# A helical minibinder against a bacterial cyclophilin-like domain

The starting design is a 65-residue minibinder that rests its second and third helices against a bacterial cyclophilin-like domain-containing protein.

Target sequence: MKIQIKAKDAVLTATLSDSEAACDFASLLPLPLTMNDLFRREKYAHLPRAISEGGKRTHTYEVGDIAYWPPGPDVAIFYRHDGQRIPQPGIVVLGRIDSGVDVFDVPGSTSVTIALISGAQGRR

Starting binder sequence: MREAVAYVEANYHKVDEEDHPFAEQVRDTYRELVAAGNNLTEDHRIKVVSVGKGLERLIYQIRSQ

This is the structural model for those sequences.
């Protein structure tokens, strides 16, 4: 399943995993977000509701990862690796940006709109 | 913020050892902001947001134990 992420002057694509969490995240789209920065490592934003945690849970990440932080509930996009791990309860992997994640390497907040690209259907 | 920092410091033994570098980043950034006092730059204002979120993550871990 492919999604589009429109930032100010760039349009990126990302590939969502096939997990329950990723599917539930897709059900929120289209989603305008103002994403805040955490220590020049990731952009994150509050989701309008909690989603399924059914998926790969991890305390590590790679540049380009899109993940769910359940306590927020937040979505995060990791654009730079600083060698640190994510504290409990970790993150649930949602997908990965295909290319161009470095557009997020800017100070402060970034406004985006996330939307489905393909005609993938939610069930029920 | 000062109260949240104090809470994390008082409960530091509940922060996973592998996450101590993150906790130190939060503390050190907080101390930088305190030292700046009335001379906050735009970069400092952005760091306030990061410190707040970092404390939230650490407090969640502490309270989950």
């Amino acid at each position: 399943m492919k999604i589009q992420i429109k930032a100010k002057d760039a349009v990126l694509t990302a590939t969502l995993s096939d997990s329950e969490a990723a599917c539930d995240f897709a059900s929120l789209l289209p989603l305008p977000l103002t994403m805040n920065d955490l220590f020049r490592r990731e952009k994150y934003a509050h989701l309008p509701r909690a989603i399924s945690e059914g998926g790969k849970r991890t305390h590590t990440y790679e540049v380009g990862d899109i993940a769910y932080w359940p306590p927020g509930p937040d979505v995060a996009i990791f654009y730079r690796h600083d060698g640190q791990r994510i504290p409990q309860p970790g993150i649930v992997v949602l997908g990965r940006i295909d290319s161009g994640v470095d557009v997020f390497d800017v100070p402060g907040s970034t406004s985006v709109t996330i939307a489905l690209i393909s005609g993938a259907q939610g069930r029920r | 913020m000062r109260e949240a920092v104090a809470y994390v410091e008082a409960n530091y033994h509940k922060v996973d050892e592998e996450d101590h570098p993150f906790a130190e980043q939060v503390r050190d950034t907080y101390r930088e902001l305190v030292a700046a006092g009335n001379n906050l730059t735009e970069d400092h204002r952005i760091k306030v947001v990061s410190v707040g979120k970092g404390l939230e993550r650490l407090i969640y871990q502490i309270r989950s134990q």

Helix 2 gathers Phe22, Gln25, Val26 and Thr29 around the target's Phe39, while Glu18 and Asp19 pair with the target's Arg85. Helix 3 stretches from Ile46, on the target's Pro107 and Gly108, to Tyr60, among the target's Pro71, Gln88 and Pro89.

All structures and binding outcomes here come from scoring computer-modelled interfaces, and none is measured. Each variant carries one or more swaps in the binder and is compared with the reference, the best design up to that point.

## Along helix 3

What happens when tyrosine 60 is changed to methionine? Predicted binding is reduced. Tyr60 lies against the target's Pro71, Gln88 and Pro89, whereas Met60 reaches only Pro71, although the binder's Arg57 gains contact with the target's Leu38. Aromatic rings stack well on prolines, and a narrow, flexible chain probably covers this patch less well.

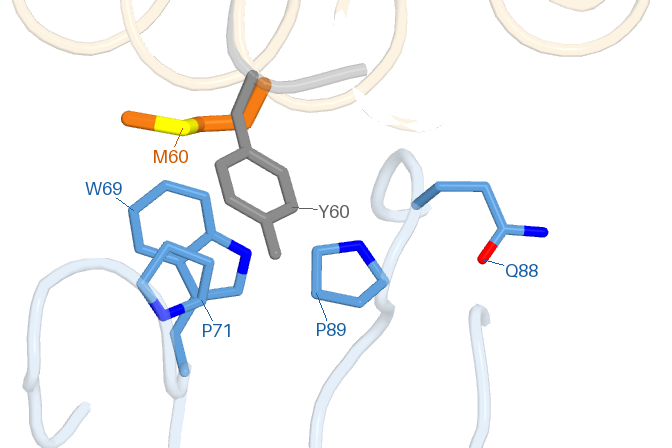
Tyrosine 60 to methionine near Pro71, Gln88 and Pro89, with the old side chain gray, the new one orange and target residues blue. In every panel, a dashed line is a polar contact in that particular model; some don't hold up in repeat predictions, and the text doesn't count them.

How does valine 49 to histidine fare together with lysine 53 to threonine? The variant is inferior by the score. Val49 rests on the target's Asn36, while His49 only grazes the target's Tyr44. Thr53 keeps the lysine's packing on the target's Leu38 and Tyr44 and hydrogen-bonds to Tyr44, but the salt bridge to Asp74 is gone. Either swap could be responsible.

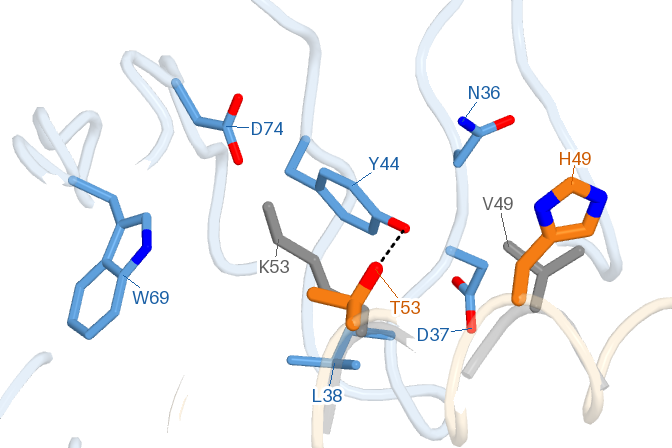
Valine 49 to histidine and lysine 53 to threonine, with the target's Asn36, Leu38, Tyr44 and Asp74.

What does glutamine 61 to leucine do? Predicted binding is essentially unchanged, so the starting design remains the reference. Gln61 only brushes the target's Pro87 and Gln88, and Leu61 settles against Gln88. Meanwhile, the binder's Asp19, Phe22 and Tyr60 lose packing on the target's Arg85, Gln84 and Gln88, respectively, which may cancel the gain.

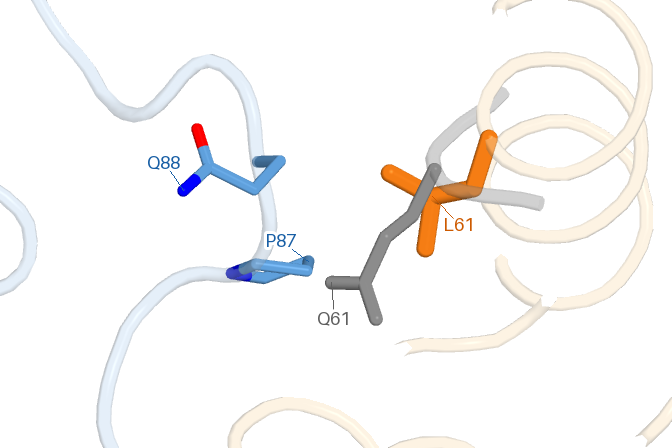
Glutamine 61 to leucine beside the target's Pro87 and Gln88.

## Helix 2 and the Phe39 patch

What follows from glutamine 25 to proline? The variant underperforms badly in silico, and no reliable bound arrangement emerges. Gln25 lies on the target's Phe39 and hydrogen-bonds to its Gln84. Proline cannot make that side-chain bond and lacks the backbone NH a helix relies on, so it may also distort helix 2.

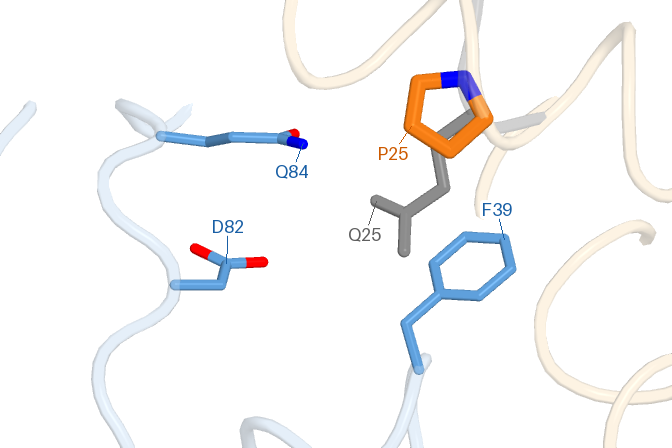
Glutamine 25 to proline, laid onto the earlier design's pose, near the target's Phe39 and Gln84.

And glutamic acid 18 to tyrosine, combined with phenylalanine 22 to serine? Predicted binding is greatly reduced, leaving the binder's placement uncertain. In the reference, Glu18 forms a salt bridge with the target's Arg85, and Phe22 fits among the target's Phe39, Gln84 and Pro87, with a backbone hydrogen bond to Gln84. The swaps remove a charge and a large nonpolar surface together, so this variant cannot separate their effects.

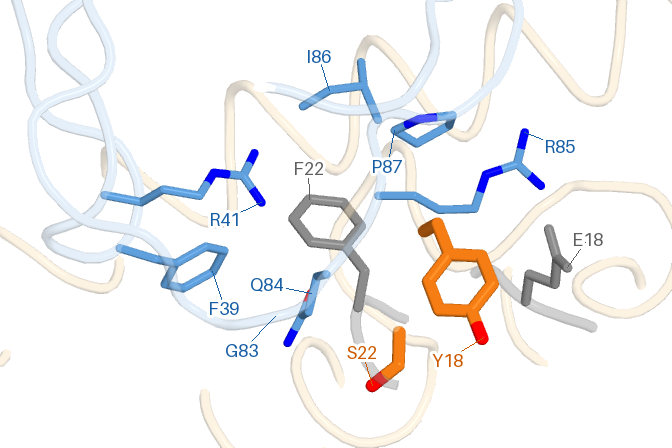
Glutamic acid 18 to tyrosine and phenylalanine 22 to serine, laid onto the earlier pose, with the target's Phe39, Gln84, Arg85 and Pro87.

## The middle and end of helix 3

How do serine 50 to glutamic acid and arginine 57 to glutamic acid perform as a pair? They are far inferior by the score, with no dependable pose. Ser50 hydrogen-bonds to the target's backbone at Asp37 and Phe39. Arg57, though close to the target's positive Arg41, lies on its Trp69 and pairs with its Glu42. The new acids would plausibly face repulsion from Asp37 and Glu42.

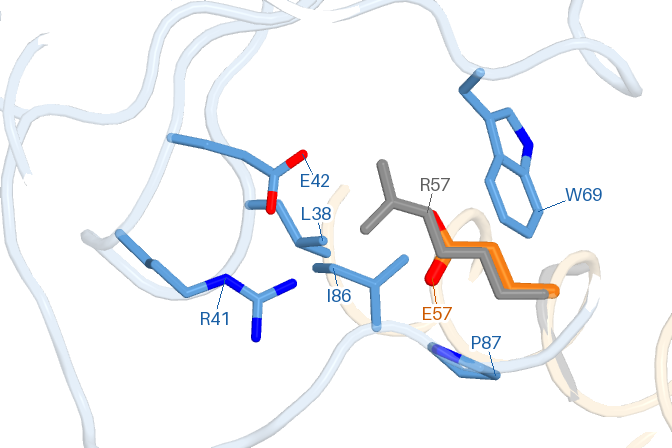
Arginine 57 to glutamic acid, laid onto the earlier pose, near the target's Arg41, Glu42 and Trp69.

What comes of proline 21 to lysine with lysine 53 to valine? Predicted binding is sharply reduced, and the model cannot place the binder with confidence. Pro21 has only a glancing contact with the target's Gln84, while Lys53 runs across the target's Leu38 and Tyr44 to Asp74. A short, neutral valine cannot supply that salt bridge, though the swap at position 21 may contribute too.

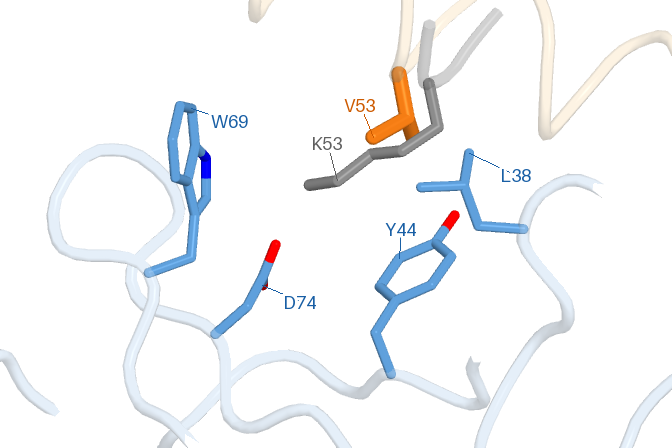
Lysine 53 to valine among the target's Leu38, Tyr44, Trp69 and Asp74.

What about glutamine 61 to glutamic acid? This variant outperforms the reference in silico and takes its place. Where Gln61 makes only faint contact, Glu61 packs against the target's Gln88 and hydrogen-bonds to its backbone. The binder's Lys53 and Glu56 also gain contact with the target's Trp69, while Phe22 and Tyr60 lose packing on the target's Gln84 and Gln88. A carboxylate is a good acceptor for a backbone NH, which may provide an anchor that leucine cannot.

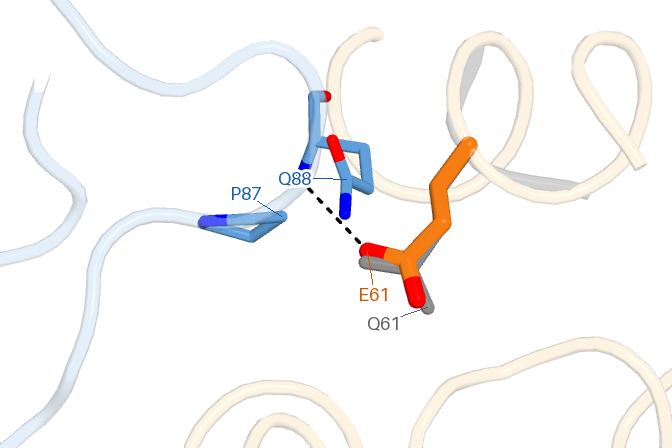
Glutamine 61 to glutamic acid beside the target's Pro87 and Gln88.

What is the effect of lysine 53 to glutamic acid alongside glycine 54 to glutamic acid? The pair underperforms by a wide margin in silico and yields no trustworthy pose. Reversing the charge at position 53 would turn attraction to the target's Asp74 into repulsion. Gly54 just skims the target's Leu38, and a full side chain there may cause crowding. Neither explanation is tested alone.

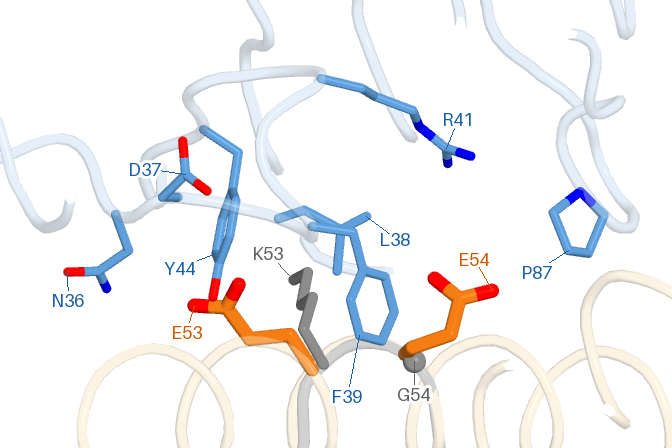
Lysine 53 and glycine 54, each to glutamic acid, laid onto the earlier pose, near the target's Leu38, Phe39 and Tyr44.

## Helix 1 and the first turns of helix 3

How does the design respond to tyrosine 12 to proline plus isoleucine 46 to aspartic acid? Predicted binding is about the same, and neither swap is kept. Position 12, in helix 1, makes no lasting target contact in either form. Asp46 trades the isoleucine's packing on the target's Pro107 and Gly108 for a hydrogen bond to the Gly108 backbone, but sits near the like-charged Asp37. The binder's Phe22 and Tyr60 regain their packing on the target's Gln84 and Gln88. These changes may roughly balance.

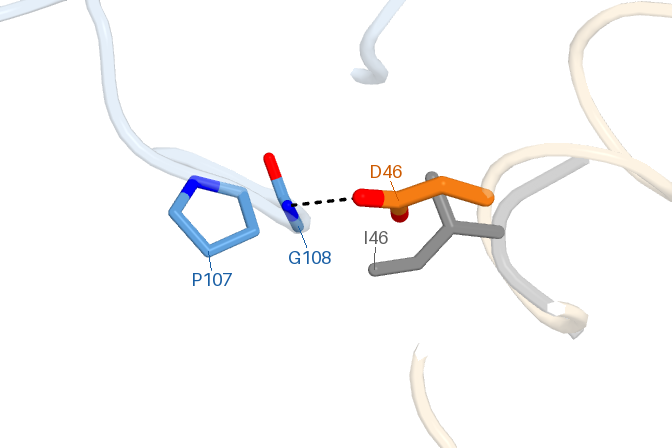
Isoleucine 46 to aspartic acid by the target's Pro107 and Gly108.

What does lysine 53 to phenylalanine do on its own? It is far inferior by the score. Phe53 touches the same target residues, Leu38, Tyr44, Trp69 and Asp74, but forms no salt bridge. The binder's Glu56 leaves the target's Trp69 and Glu61 loses its backbone hydrogen bond, despite new contacts from Asp19 and Arg57 to the target's Gln88 and Pro87. Packing apparently cannot replace the positive charge, consistent with the other variants at this position.

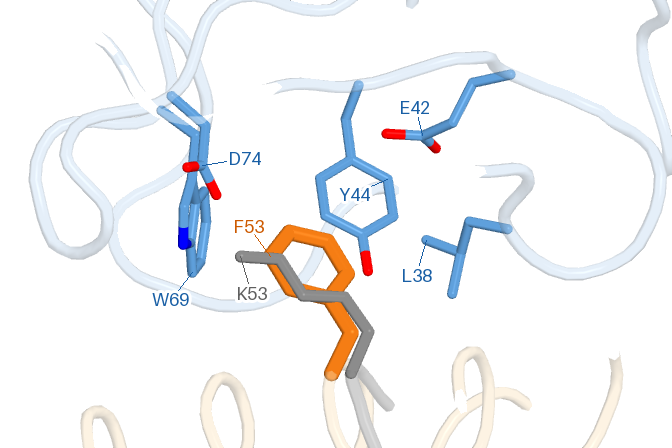
Lysine 53 to phenylalanine among the target's Leu38, Tyr44, Trp69 and Asp74.

And serine 50 to glutamic acid alone? Predicted binding is reduced. Glu50 retains packing on the target's Leu38 and Phe39 and the hydrogen bond to the Phe39 backbone, but loses the bond to Asp37 and brings a negative charge close to it. The binder's Ile46 also slips off the target's Pro107. A small, neutral hydroxyl seems the better fit. The loss is milder than when Arg57 changes too, hinting that the arginine matters, although the references differ.

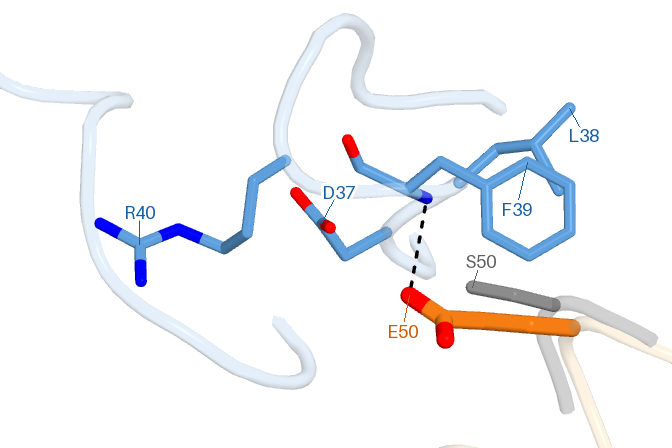
Serine 50 to glutamic acid next to the target's Asp37, Leu38 and Phe39.

## Around the target's Arg85

What results from glutamic acid 18 to tryptophan? The variant underperforms severely in silico, with no well-defined bound position. Glu18 packs against the target's Arg85 and complements its charge, which a bulky, neutral ring cannot do. The variant containing Tyr18 also loses its pose, suggesting that this site prefers an acid to an aromatic.

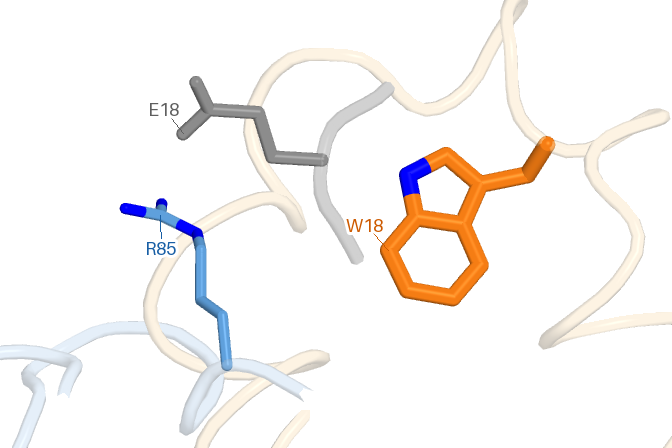
Glutamic acid 18 to tryptophan, laid onto the earlier pose, beside the target's Arg85.

How does aspartic acid 16 to glutamic acid compare? Predicted binding is improved, and Glu16 joins Glu61 in the new reference. From the loop before helix 2, Asp16 hardly reaches the target's Arg85 and Gln88. Glu16 forms a salt bridge with Arg85 and both packs against and hydrogen-bonds to Gln88. The binder's Phe22 and Glu61 add packing on the target's Gln84 and Pro87. The charge is the same, so the extra methylene's reach is the likely explanation.

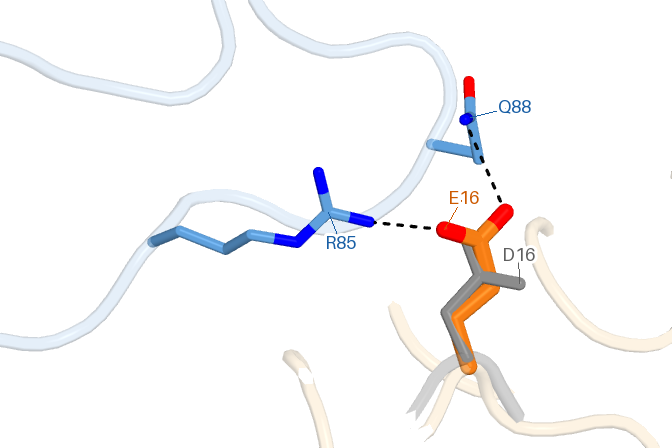
Aspartic acid 16 to glutamic acid with the target's Arg85 and Gln88.

## Across the two contact helices

What do valine 26 to isoleucine and isoleucine 46 to histidine do together? The variant is superior by the score, and both swaps are carried forward. Ile26 stays on the target's Phe39, His46 stays on its Pro107 and Gly108, and the binder's Phe22 now also reaches the target's Leu38. The larger isoleucine may fill the nonpolar patch more snugly, but the contacts explain little, and neither swap can take the credit alone.

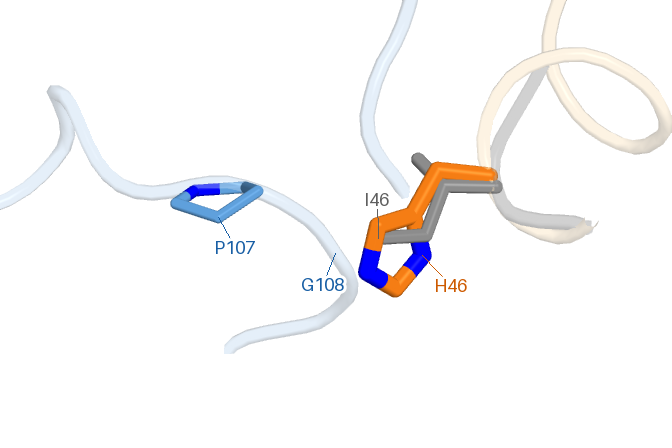
Isoleucine 46 to histidine against the target's Pro107 and Gly108.

What happens with glutamic acid 61 to histidine? It underperforms the reference in silico. His61 still lies on the target's Gln88 but gives up the backbone hydrogen bond and the contact with Pro87. The binder's Glu16 also loses its hydrogen bond to Gln88, while Asp19 and Phe22 lose packing on the target's Arg85 and Leu38. This supports the idea that Glu61 steadies the surrounding interface.

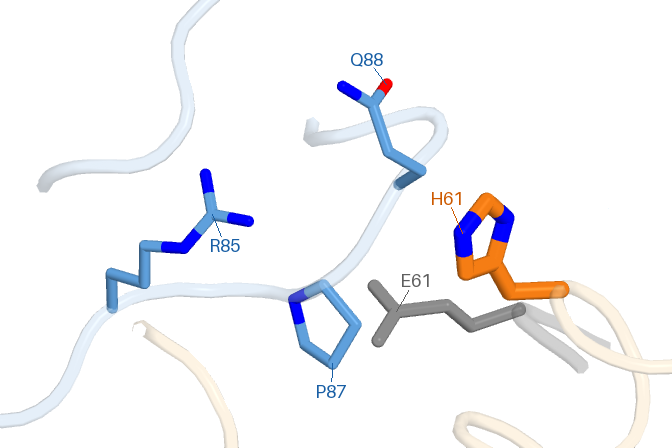
Glutamic acid 61 to histidine near the target's Arg85, Pro87 and Gln88.

How does proline 21 to glutamine fare? Predicted binding is reduced. Gln21 packs against the target's Gln84, which Pro21 only brushes, so the contacts do not explain the loss. Proline's rigidity may help shape the early part of helix 2.

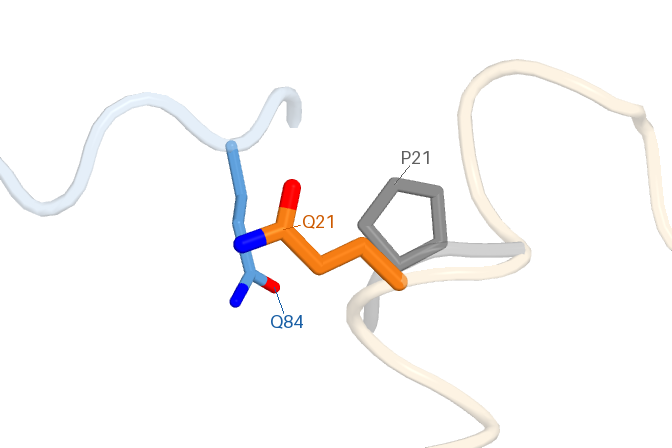
Proline 21 to glutamine beside the target's Gln84.

## The complete interface

The best design overall combines aspartic acid 16 to glutamic acid, valine 26 to isoleucine, isoleucine 46 to histidine and glutamine 61 to glutamic acid. It is far superior to the starting design by the score, and its interface is predicted with confidence.

Final binder sequence: MREAVAYVEANYHKVEEEDHPFAEQIRDTYRELVAAGNNLTEDHRHKVVSVGKGLERLIYEIRSQ

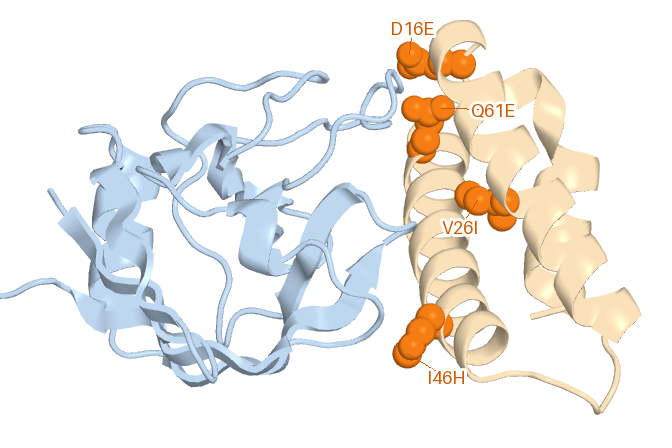
The final complex, with the target pale blue, the binder pale orange and side chains that differ from the start as orange spheres.

What does this target want from a binder? The predictions favor charges matched to each part of its surface. Acids at binder positions 16, 18 and 19 surround the target's Arg85, with glutamic acid giving position 16 the necessary reach, and Glu61 bonds to the target's Gln88 backbone. Along helix 3, they favor a long, positive Lys53 for the target's Asp74, probably Arg57 for its Glu42, and a small, neutral Ser50 against its backbone.

For packing, the best-scoring arrangement places Phe22, Gln25, Ile26 and Thr29 around the target's Phe39 and an aromatic Tyr60 on its prolines. His46 and Ile26 are supported only as a pair. The predictions argue against removing the charge at binder position 53, placing an acid at 50 or an aromatic at 18, introducing proline at 25, and replacing Pro21. Extra contact alone is no guarantee of better predicted binding, especially when it costs a salt bridge or a backbone hydrogen bond.